The site in question on aspartate 1-decarboxylase poses a problem of mixed chemistry. Its strands and loops set hydrophobic side chains among acidic, basic and polar ones, so a binder has to cover greasy surface without leaving buried polar groups unpaired.

Target sequence: MLRTMLKSKIHRATVTCADLHYVGSVTIDADLMDAADLLEGEQVTIVDIDNGARLVTYAITGERGSGVIGINGAAAHLVHPGDLVILIAYATMDDARARTYQPRIVFVDAYNKPIDMGHDPAFVPENAGELLDPRLGVG

Starting nanobody (VHH): EVQLVESGGGLVQAGGSLGLSCSASGLTVSENIMGWYRQAPGKQREFVARIYSDGLTKYADTVKGRFTISRDNAKNTVYLQMNSLKPEDTAVYYCSSLDDNDRAYWGQGTLVTVSS

Structure prediction before any mutation:
Amino acid sequence: MLRTMLKSKIHRATVTCADLHYVGSVTIDADLMDAADLLEGEQVTIVDIDNGARLVTYAITGERGSGVIGINGAAAHLVHPGDLVILIAYATMDDARARTYQPRIVFVDAYNKPIDMGHDPAFVPENAGELLDPRLGVG
Amino acid sequence: EVQLVESGGGLVQAGGSLGLSCSASGLTVSENIMGWYRQAPGKQREFVARIYSDGLTKYADTVKGRFTISRDNAKNTVYLQMNSLKPEDTAVYYCSSLDDNDRAYWGQGTLVTVSS
């Protein structure tokens, strides 16, 4: 049995630019791609926290250390500069591997610099600003 | 339960100034990411300014140097001071909040009209 599992995510990154005239993709600072185990061409799901939009595209490598999160193509109608987004990658793996797999969770500061890389999809580090671990929340 | 109420909108001449307020209930502004967005007729909603719980601020390039976001934690209120206003700033301005569970809340908006 195959399971599609969370592979990695970049949590609450700030969109830095958007351009309708580029080929549909998301440009991601190479430091963030390394931290989130993302390859150029890899499928990325974007969740826009500010407006609830959800879309699927692919990653291209941006300038290392720039903090770039660039929304290219038609996605720029939905996701705008300044929005907070979650960038999510999934992986399909066999059941045995899925039971021990630990995803990469990348938290960033207001400048899109990595500040912690966890393996718990619900974990929020103490220094991640205003993020909370859903398992520690009410309810 | 969460309510965000914007006030202070109105008609102002180009080059003028206007201060917006956002009164919050059901949440604490110092514990949330607070922000302002705007939507001009026929356009999509765009980011204007954000203040994080630690006080760090971020601005859209189109307003940087002219607009200032601030808050009064005792009054549970967020402000947007808008200076050197341009006709392009005409829009409905919305207060926003983002809590620790990634839940976003929006006010109903206040209209700002900048005449030339």

Every structure here is predicted, and every effect reflects a model's scoring of the interface rather than a measurement. Numbering is sequential along each chain, not by an antibody scheme. Each trial makes replacements in the incumbent, the best nanobody so far.

## Trial 1: positions 31, 53 and 56

Glu31 to Gln in CDR1 comes with Ser53 to Lys and Leu56 to Ala in CDR2, and predicted binding is stronger. The starting design has no reliable placement on the target, whereas this one settles into a pose. Ala56 grazes target Ala110, and Gln31 and Lys53 make no consistent contact, so the contacts do little to explain the gain. All three replacements carry forward.

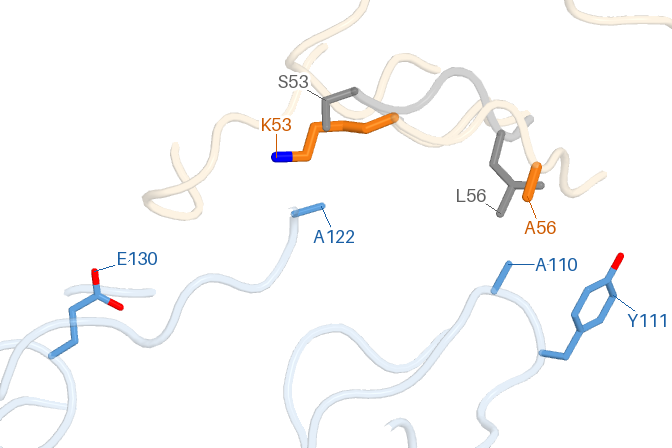
Ser53 to Lys and Leu56 to Ala, with old side chains in gray, new ones in orange, and target Ala110, Tyr111, Ala122 and Glu130 in blue. In every panel, a dashed line is a polar contact in that particular model; the description keeps to bonds found in a majority of the models.

## Trial 2: position 31

Gln31 to Thr is expected to reduce affinity. Gln31 has no steady partner to lose, yet the variant can no longer be placed with confidence. The contacts offer no reason for this, and Gln31 stays.

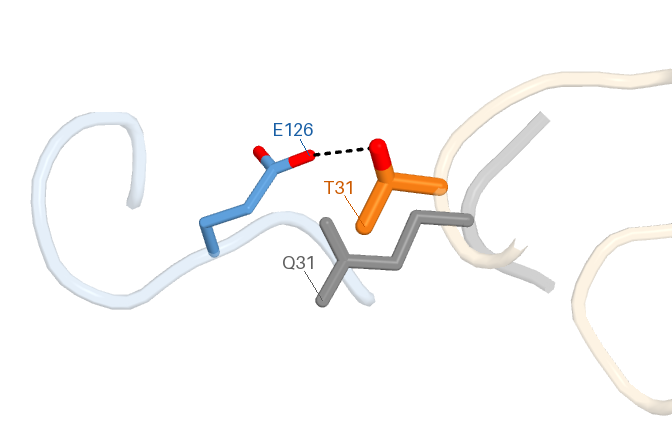
Gln31 to Thr, shown with target Glu126.

## Trial 3: position 52

With Tyr52 to Phe, the nanobody is predicted to bind worse. Tyr52 in CDR2 hydrogen bonds to target Thr14 and rests against target Ala110. Phe keeps the ring but lacks the hydroxyl, and the pose becomes uncertain, which suggests that this incumbent relies on the hydrogen bond.

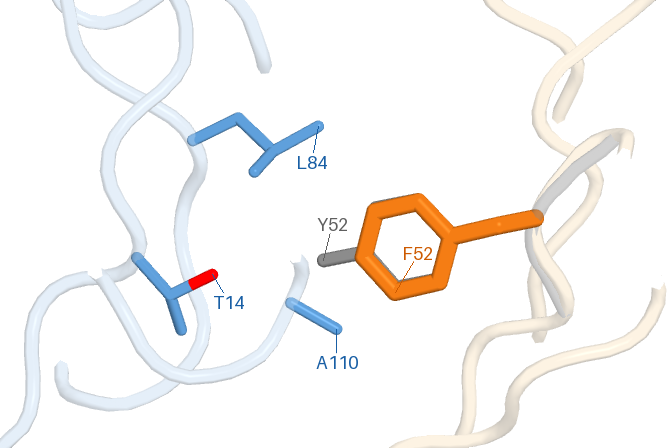
Tyr52 to Phe, laid onto the incumbent's pose, with target Thr14, Leu84 and Ala110.

## Trial 4: position 102

Asp102 to Ser in CDR3 makes predicted binding much weaker. Asp102 forms a salt bridge with target Arg12, hydrogen bonds to target His11 and lies against target Ile49. The Ser variant has no dependable pose. A shorter, neutral side chain cannot form the salt bridge and probably cannot serve both polar partners as a carboxylate does.

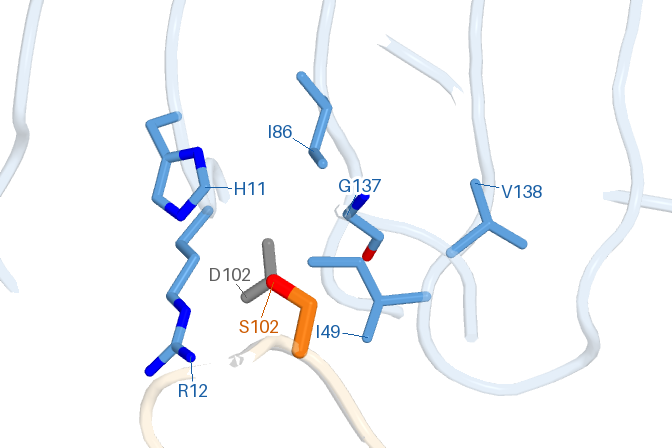
Asp102 to Ser, laid onto the incumbent's pose, with target residues including His11, Arg12 and Ile49.

## Trial 5: position 52

Tyr52 to Ile is predicted to be very harmful, and no clear binding mode remains. Like Phe, Ile cannot hydrogen bond to target Thr14, but it also puts a branched side chain where a flat ring meets target Ala110. The larger penalty suggests that the ring has value of its own.

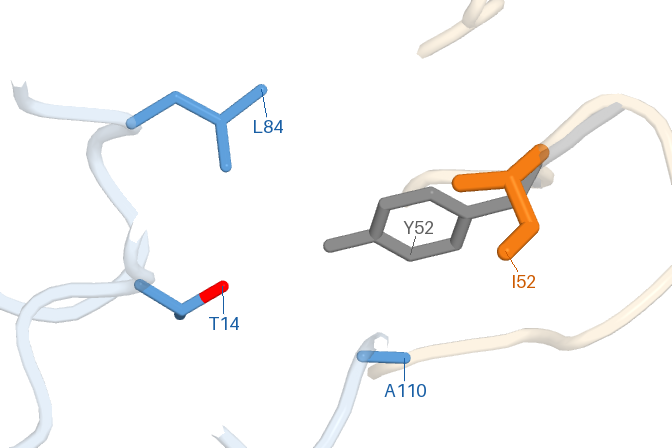
Tyr52 to Ile, overlaid on the incumbent's pose, with target Thr14, Leu84 and Ala110.

## Trial 6: positions 52 and 57

Tyr52 to His together with Thr57 to Ala is far inferior by the score, and the placement is unreliable. His is aromatic and can hydrogen bond, but it may be too short to reach target Thr14 as Tyr does. Thr57 has no steady target contact, although that does not rule out a cost from replacing it.

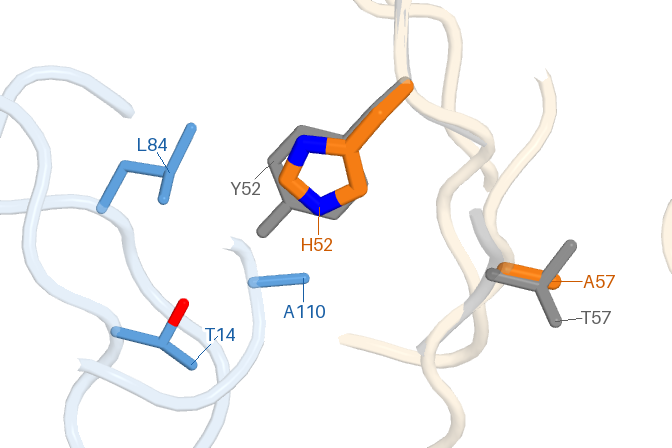
Tyr52 to His and Thr57 to Ala, overlaid on the incumbent's pose, with target Thr14, Leu84 and Ala110.

## Trial 7: positions 33, 53 and 103

Ile33 to Val, Lys53 to Ser and Arg103 to Glu, one in each CDR, are together expected to reduce affinity sharply. Ile33 only brushes target Arg12 and Leu84, and the two basic residues have no regular partners, so lost contacts hardly account for the uncertain pose. The shift toward negative charge could matter, as could altered loop shapes.

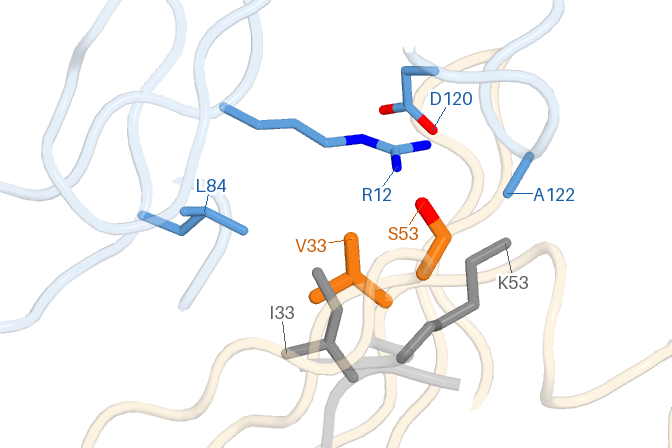
Lys53 to Ser and Ile33 to Val, with target Arg12, Leu84, Asp120 and Ala122.

## Trial 8: position 98

After Leu98 to Phe, predicted binding is far weaker. Leu98 in CDR3 nestles against target Arg12 and Ile49, while the Phe variant finds no convincing fit. Both side chains are hydrophobic, so shape is the likely issue: a broad, rigid ring may not fit where leucine does.

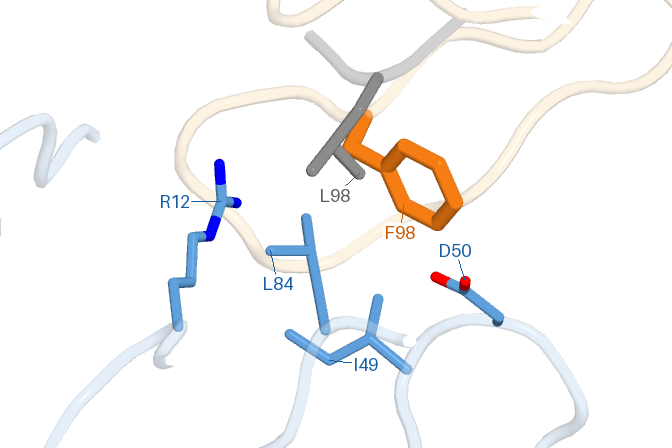
Leu98 to Phe, with target Arg12, Ile49, Asp50 and Leu84.

## Trial 9: positions 57, 98 and 99

A variant with Thr57 to Tyr, Leu98 to Ile and Asp99 to Ile is predicted to bind much worse, and its pose is unresolved. In the incumbent, Leu98 contacts target Arg12 and Ile49, and Asp99 has a backbone hydrogen bond with that same arginine. Adjacent beta-branched residues might distort this stretch of CDR3, but their effect cannot be separated from that of Tyr57.

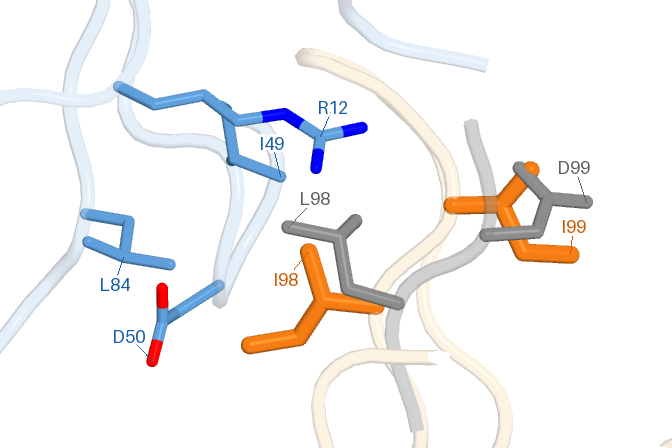
Leu98 to Ile and Asp99 to Ile, laid onto the incumbent's pose, with target Arg12, Ile49, Asp50 and Leu84.

## Trial 10: position 33

Ile33 to Glu is predicted to do considerable harm. Ile33 lightly touches target Arg12 and Leu84, so an acid here could in principle pair with the arginine, but no trustworthy pose emerges. One plausible reason is the cost of stripping water from a carboxylate beside the target's leucine.

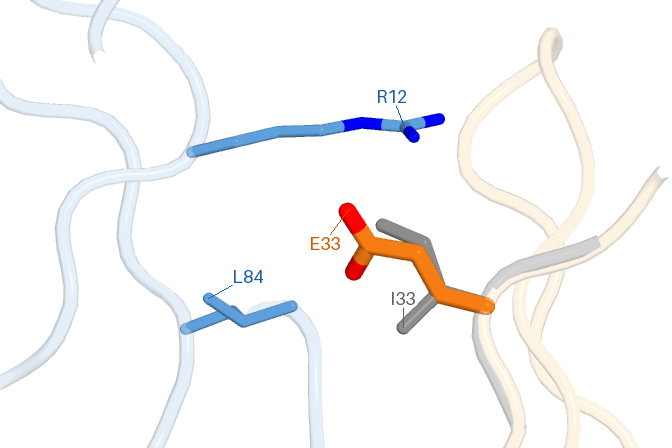
Ile33 to Glu, laid onto the incumbent's pose, with target Arg12 and Leu84.

## Trial 11: positions 52 and 100

Combining Tyr52 to Phe with Asp100 to Trp is expected to reduce affinity greatly. The hydroxyl that bonds to target Thr14 is gone, a bulky ring replaces an acid that skims target Arg12 and Glu126, and the placement becomes doubtful. Phe52 alone costs less in trial 3, so Trp100 probably adds a penalty.

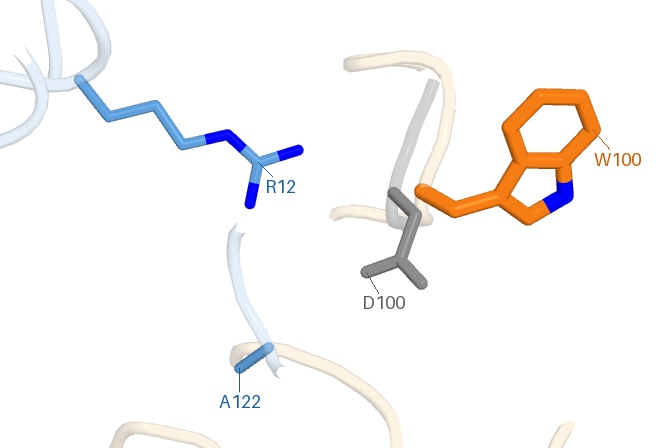
Asp100 to Trp, overlaid on the incumbent's pose, with target Arg12 and Ala122.

## Trial 12: positions 50 and 52

Arg50 to Thr with Tyr52 to Thr leaves predicted binding much weaker, with no settled pose. Arg50 in CDR2 makes a salt bridge to target Asp50, hydrogen bonds to the backbone of target Gly82 and lies on target Leu84. Thr has neither the charge nor the reach for that role. Losing the Tyr52 ring is costly in trial 5, however, so the share due to Arg50 is unknown.

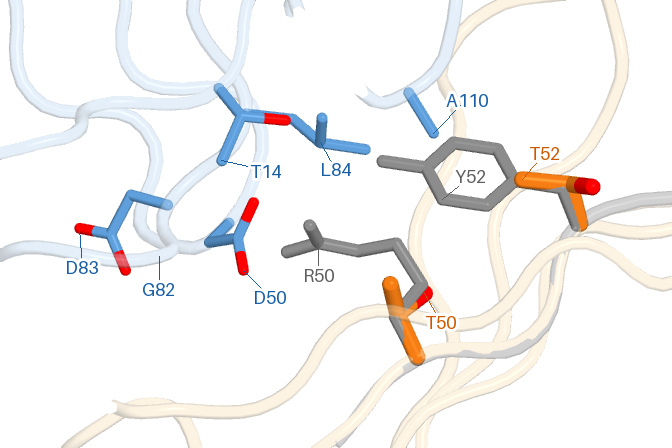
Arg50 to Thr and Tyr52 to Thr, laid onto the incumbent's pose, with target residues including Thr14, Asp50, Gly82 and Leu84.

## Trial 13: positions 50, 100 and 102

Arg50 to Gly, Asp100 to Glu and Asp102 to Arg give a design that is greatly inferior by the score and cannot be placed reliably. Gly50 gives up the salt bridge to target Asp50, and Arg102 puts a positive charge where an acid pairs with target Arg12. Either seems a likelier cause than the conservative replacement at 100, though none is isolated. The trial 1 design remains the incumbent.

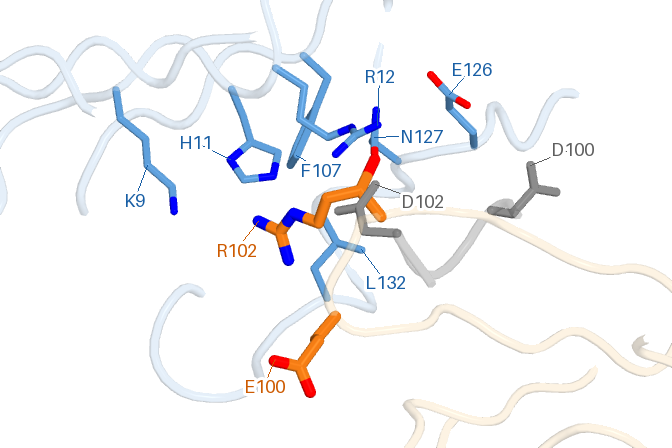
Asp102 to Arg and Asp100 to Glu, with target residues including Lys9, His11, Arg12 and Glu126.

## Trial 14: position 33

Ile33 to Pro is expected to enhance affinity greatly. Where Ile only grazes target Arg12 and Leu84, Pro sits against the leucine. The pose also shifts, giving framework Tyr37 a hydrogen bond to target Asp83 and bringing binder Lys58 against target Tyr111.

Proline's compact, nonpolar ring restricts the backbone, which may shape CDR1 so that the whole binding face seats better. This design becomes the incumbent.

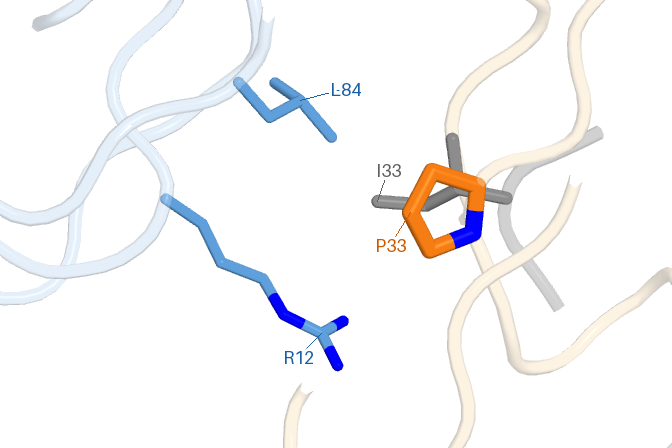
Ile33 to Pro, with target Arg12 and Leu84.

## Trial 15: positions 52 and 57

With Tyr52 to Phe and Thr57 to Arg, the nanobody is predicted to bind better. Phe52 gives up the hydrogen bond to target Thr14 but packs against target Leu84 as well as Ala110. Arg57 just reaches target Tyr111, whereas Thr57 has no steady contact.

Compare trial 3, where Phe52 is predicted to be harmful. The shifted pose may favor a purely hydrophobic ring, or Arg57 may supply the gain. Both replacements are kept.

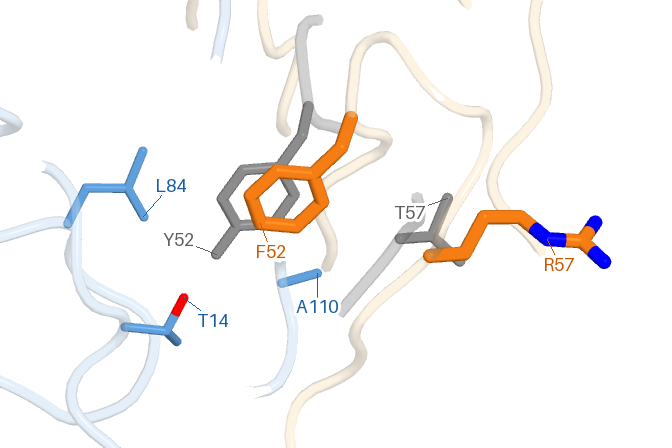
Tyr52 to Phe and Thr57 to Arg, with target Thr14, Leu84 and Ala110.

## Trial 16: positions 31 and 52

Gln31 to Glu and Phe52 to Tyr restore two starting residues, and predicted binding is weaker. Gln31 now lightly touches target Glu130, and Glu31 presses against it, bringing like charges together. Tyr52 regains its bond to target Thr14 but loses the contact with target Leu84. Repulsion, poorer packing or both could be responsible, and the incumbent stands.

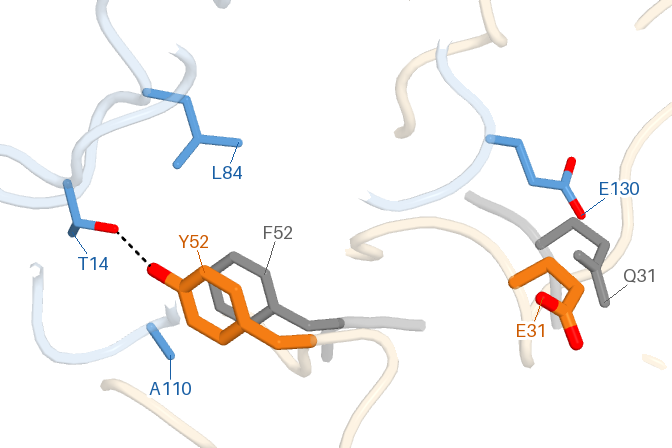
Phe52 to Tyr and Gln31 to Glu, with target Thr14, Leu84, Ala110 and Glu130.

## Trial 17: positions 31 and 58

Gln31 to Thr paired with Lys58 to Leu is predicted to be helpful. Thr31 drops the glancing contact with target Glu130. In CDR2, Leu58 keeps lysine's contact with target Tyr111 and adds one with target Thr14, covering surface without burying a charge. That makes Leu58 the more plausible contributor, but neither replacement is tested alone in this background. Both carry forward.

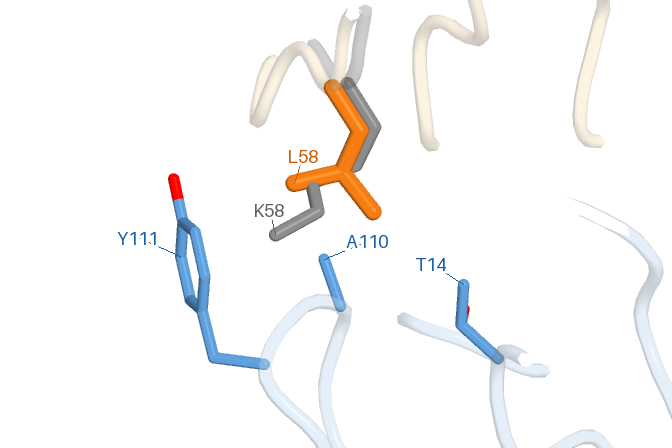
Lys58 to Leu, with target Thr14, Ala110 and Tyr111.

## What the predictions favor

The best design overall comes from trial 17 and is predicted to bind far better than the start. It carries Glu31 to Thr, Ile33 to Pro, Tyr52 to Phe, Ser53 to Lys, Leu56 to Ala, Thr57 to Arg and Lys58 to Leu, and its interface is modelled with confidence.

Final sequence: EVQLVESGGGLVQAGGSLGLSCSASGLTVSTNPMGWYRQAPGKQREFVARIFKDGARLYADTVKGRFTISRDNAKNTVYLQMNSLKPEDTAVYYCSSLDDNDRAYWGQGTLVTVSS

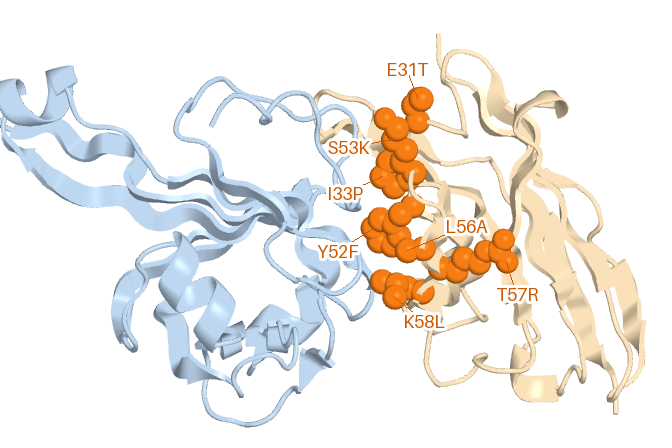
The final complex, with the target in pale blue, the binder in pale orange and side chains that differ from the start as orange spheres.

The predictions favor a closely fitted hydrophobic patch flanked by complementary charges. Binder Pro33, Phe52 and Leu98 gather on target Leu84, with Pro33 the one replacement that gives a gain on its own. Binder Ala56 and Leu58 extend the nonpolar cover to target Tyr111. The favored charges are an acid at binder 102, facing target His11 and Arg12, and an arginine at binder 50, facing target Asp50 and Gly82. Binder Asp99 adds its backbone hydrogen bond with target Arg12.

The framework takes part too, although no trial tests it. Tyr37 hydrogen bonds to target Asp50 and Asp83, Gln44 bonds to target His80 and the backbone of His77, and Phe47 covers target Gly82. Trp106 joins CDR3's Ala104 against target Asp50.

The modelled results argue against removing either salt bridge, placing Phe at 98 or Glu at 33, or using a smaller or nonaromatic residue at 52. An acid at 31, beside target Glu130, is also suspect. Most of these penalties come from before the pose shift, and context may matter: position 52 is best served by a six-membered aromatic ring, but the choice between Tyr and Phe appears to depend on the residues around it.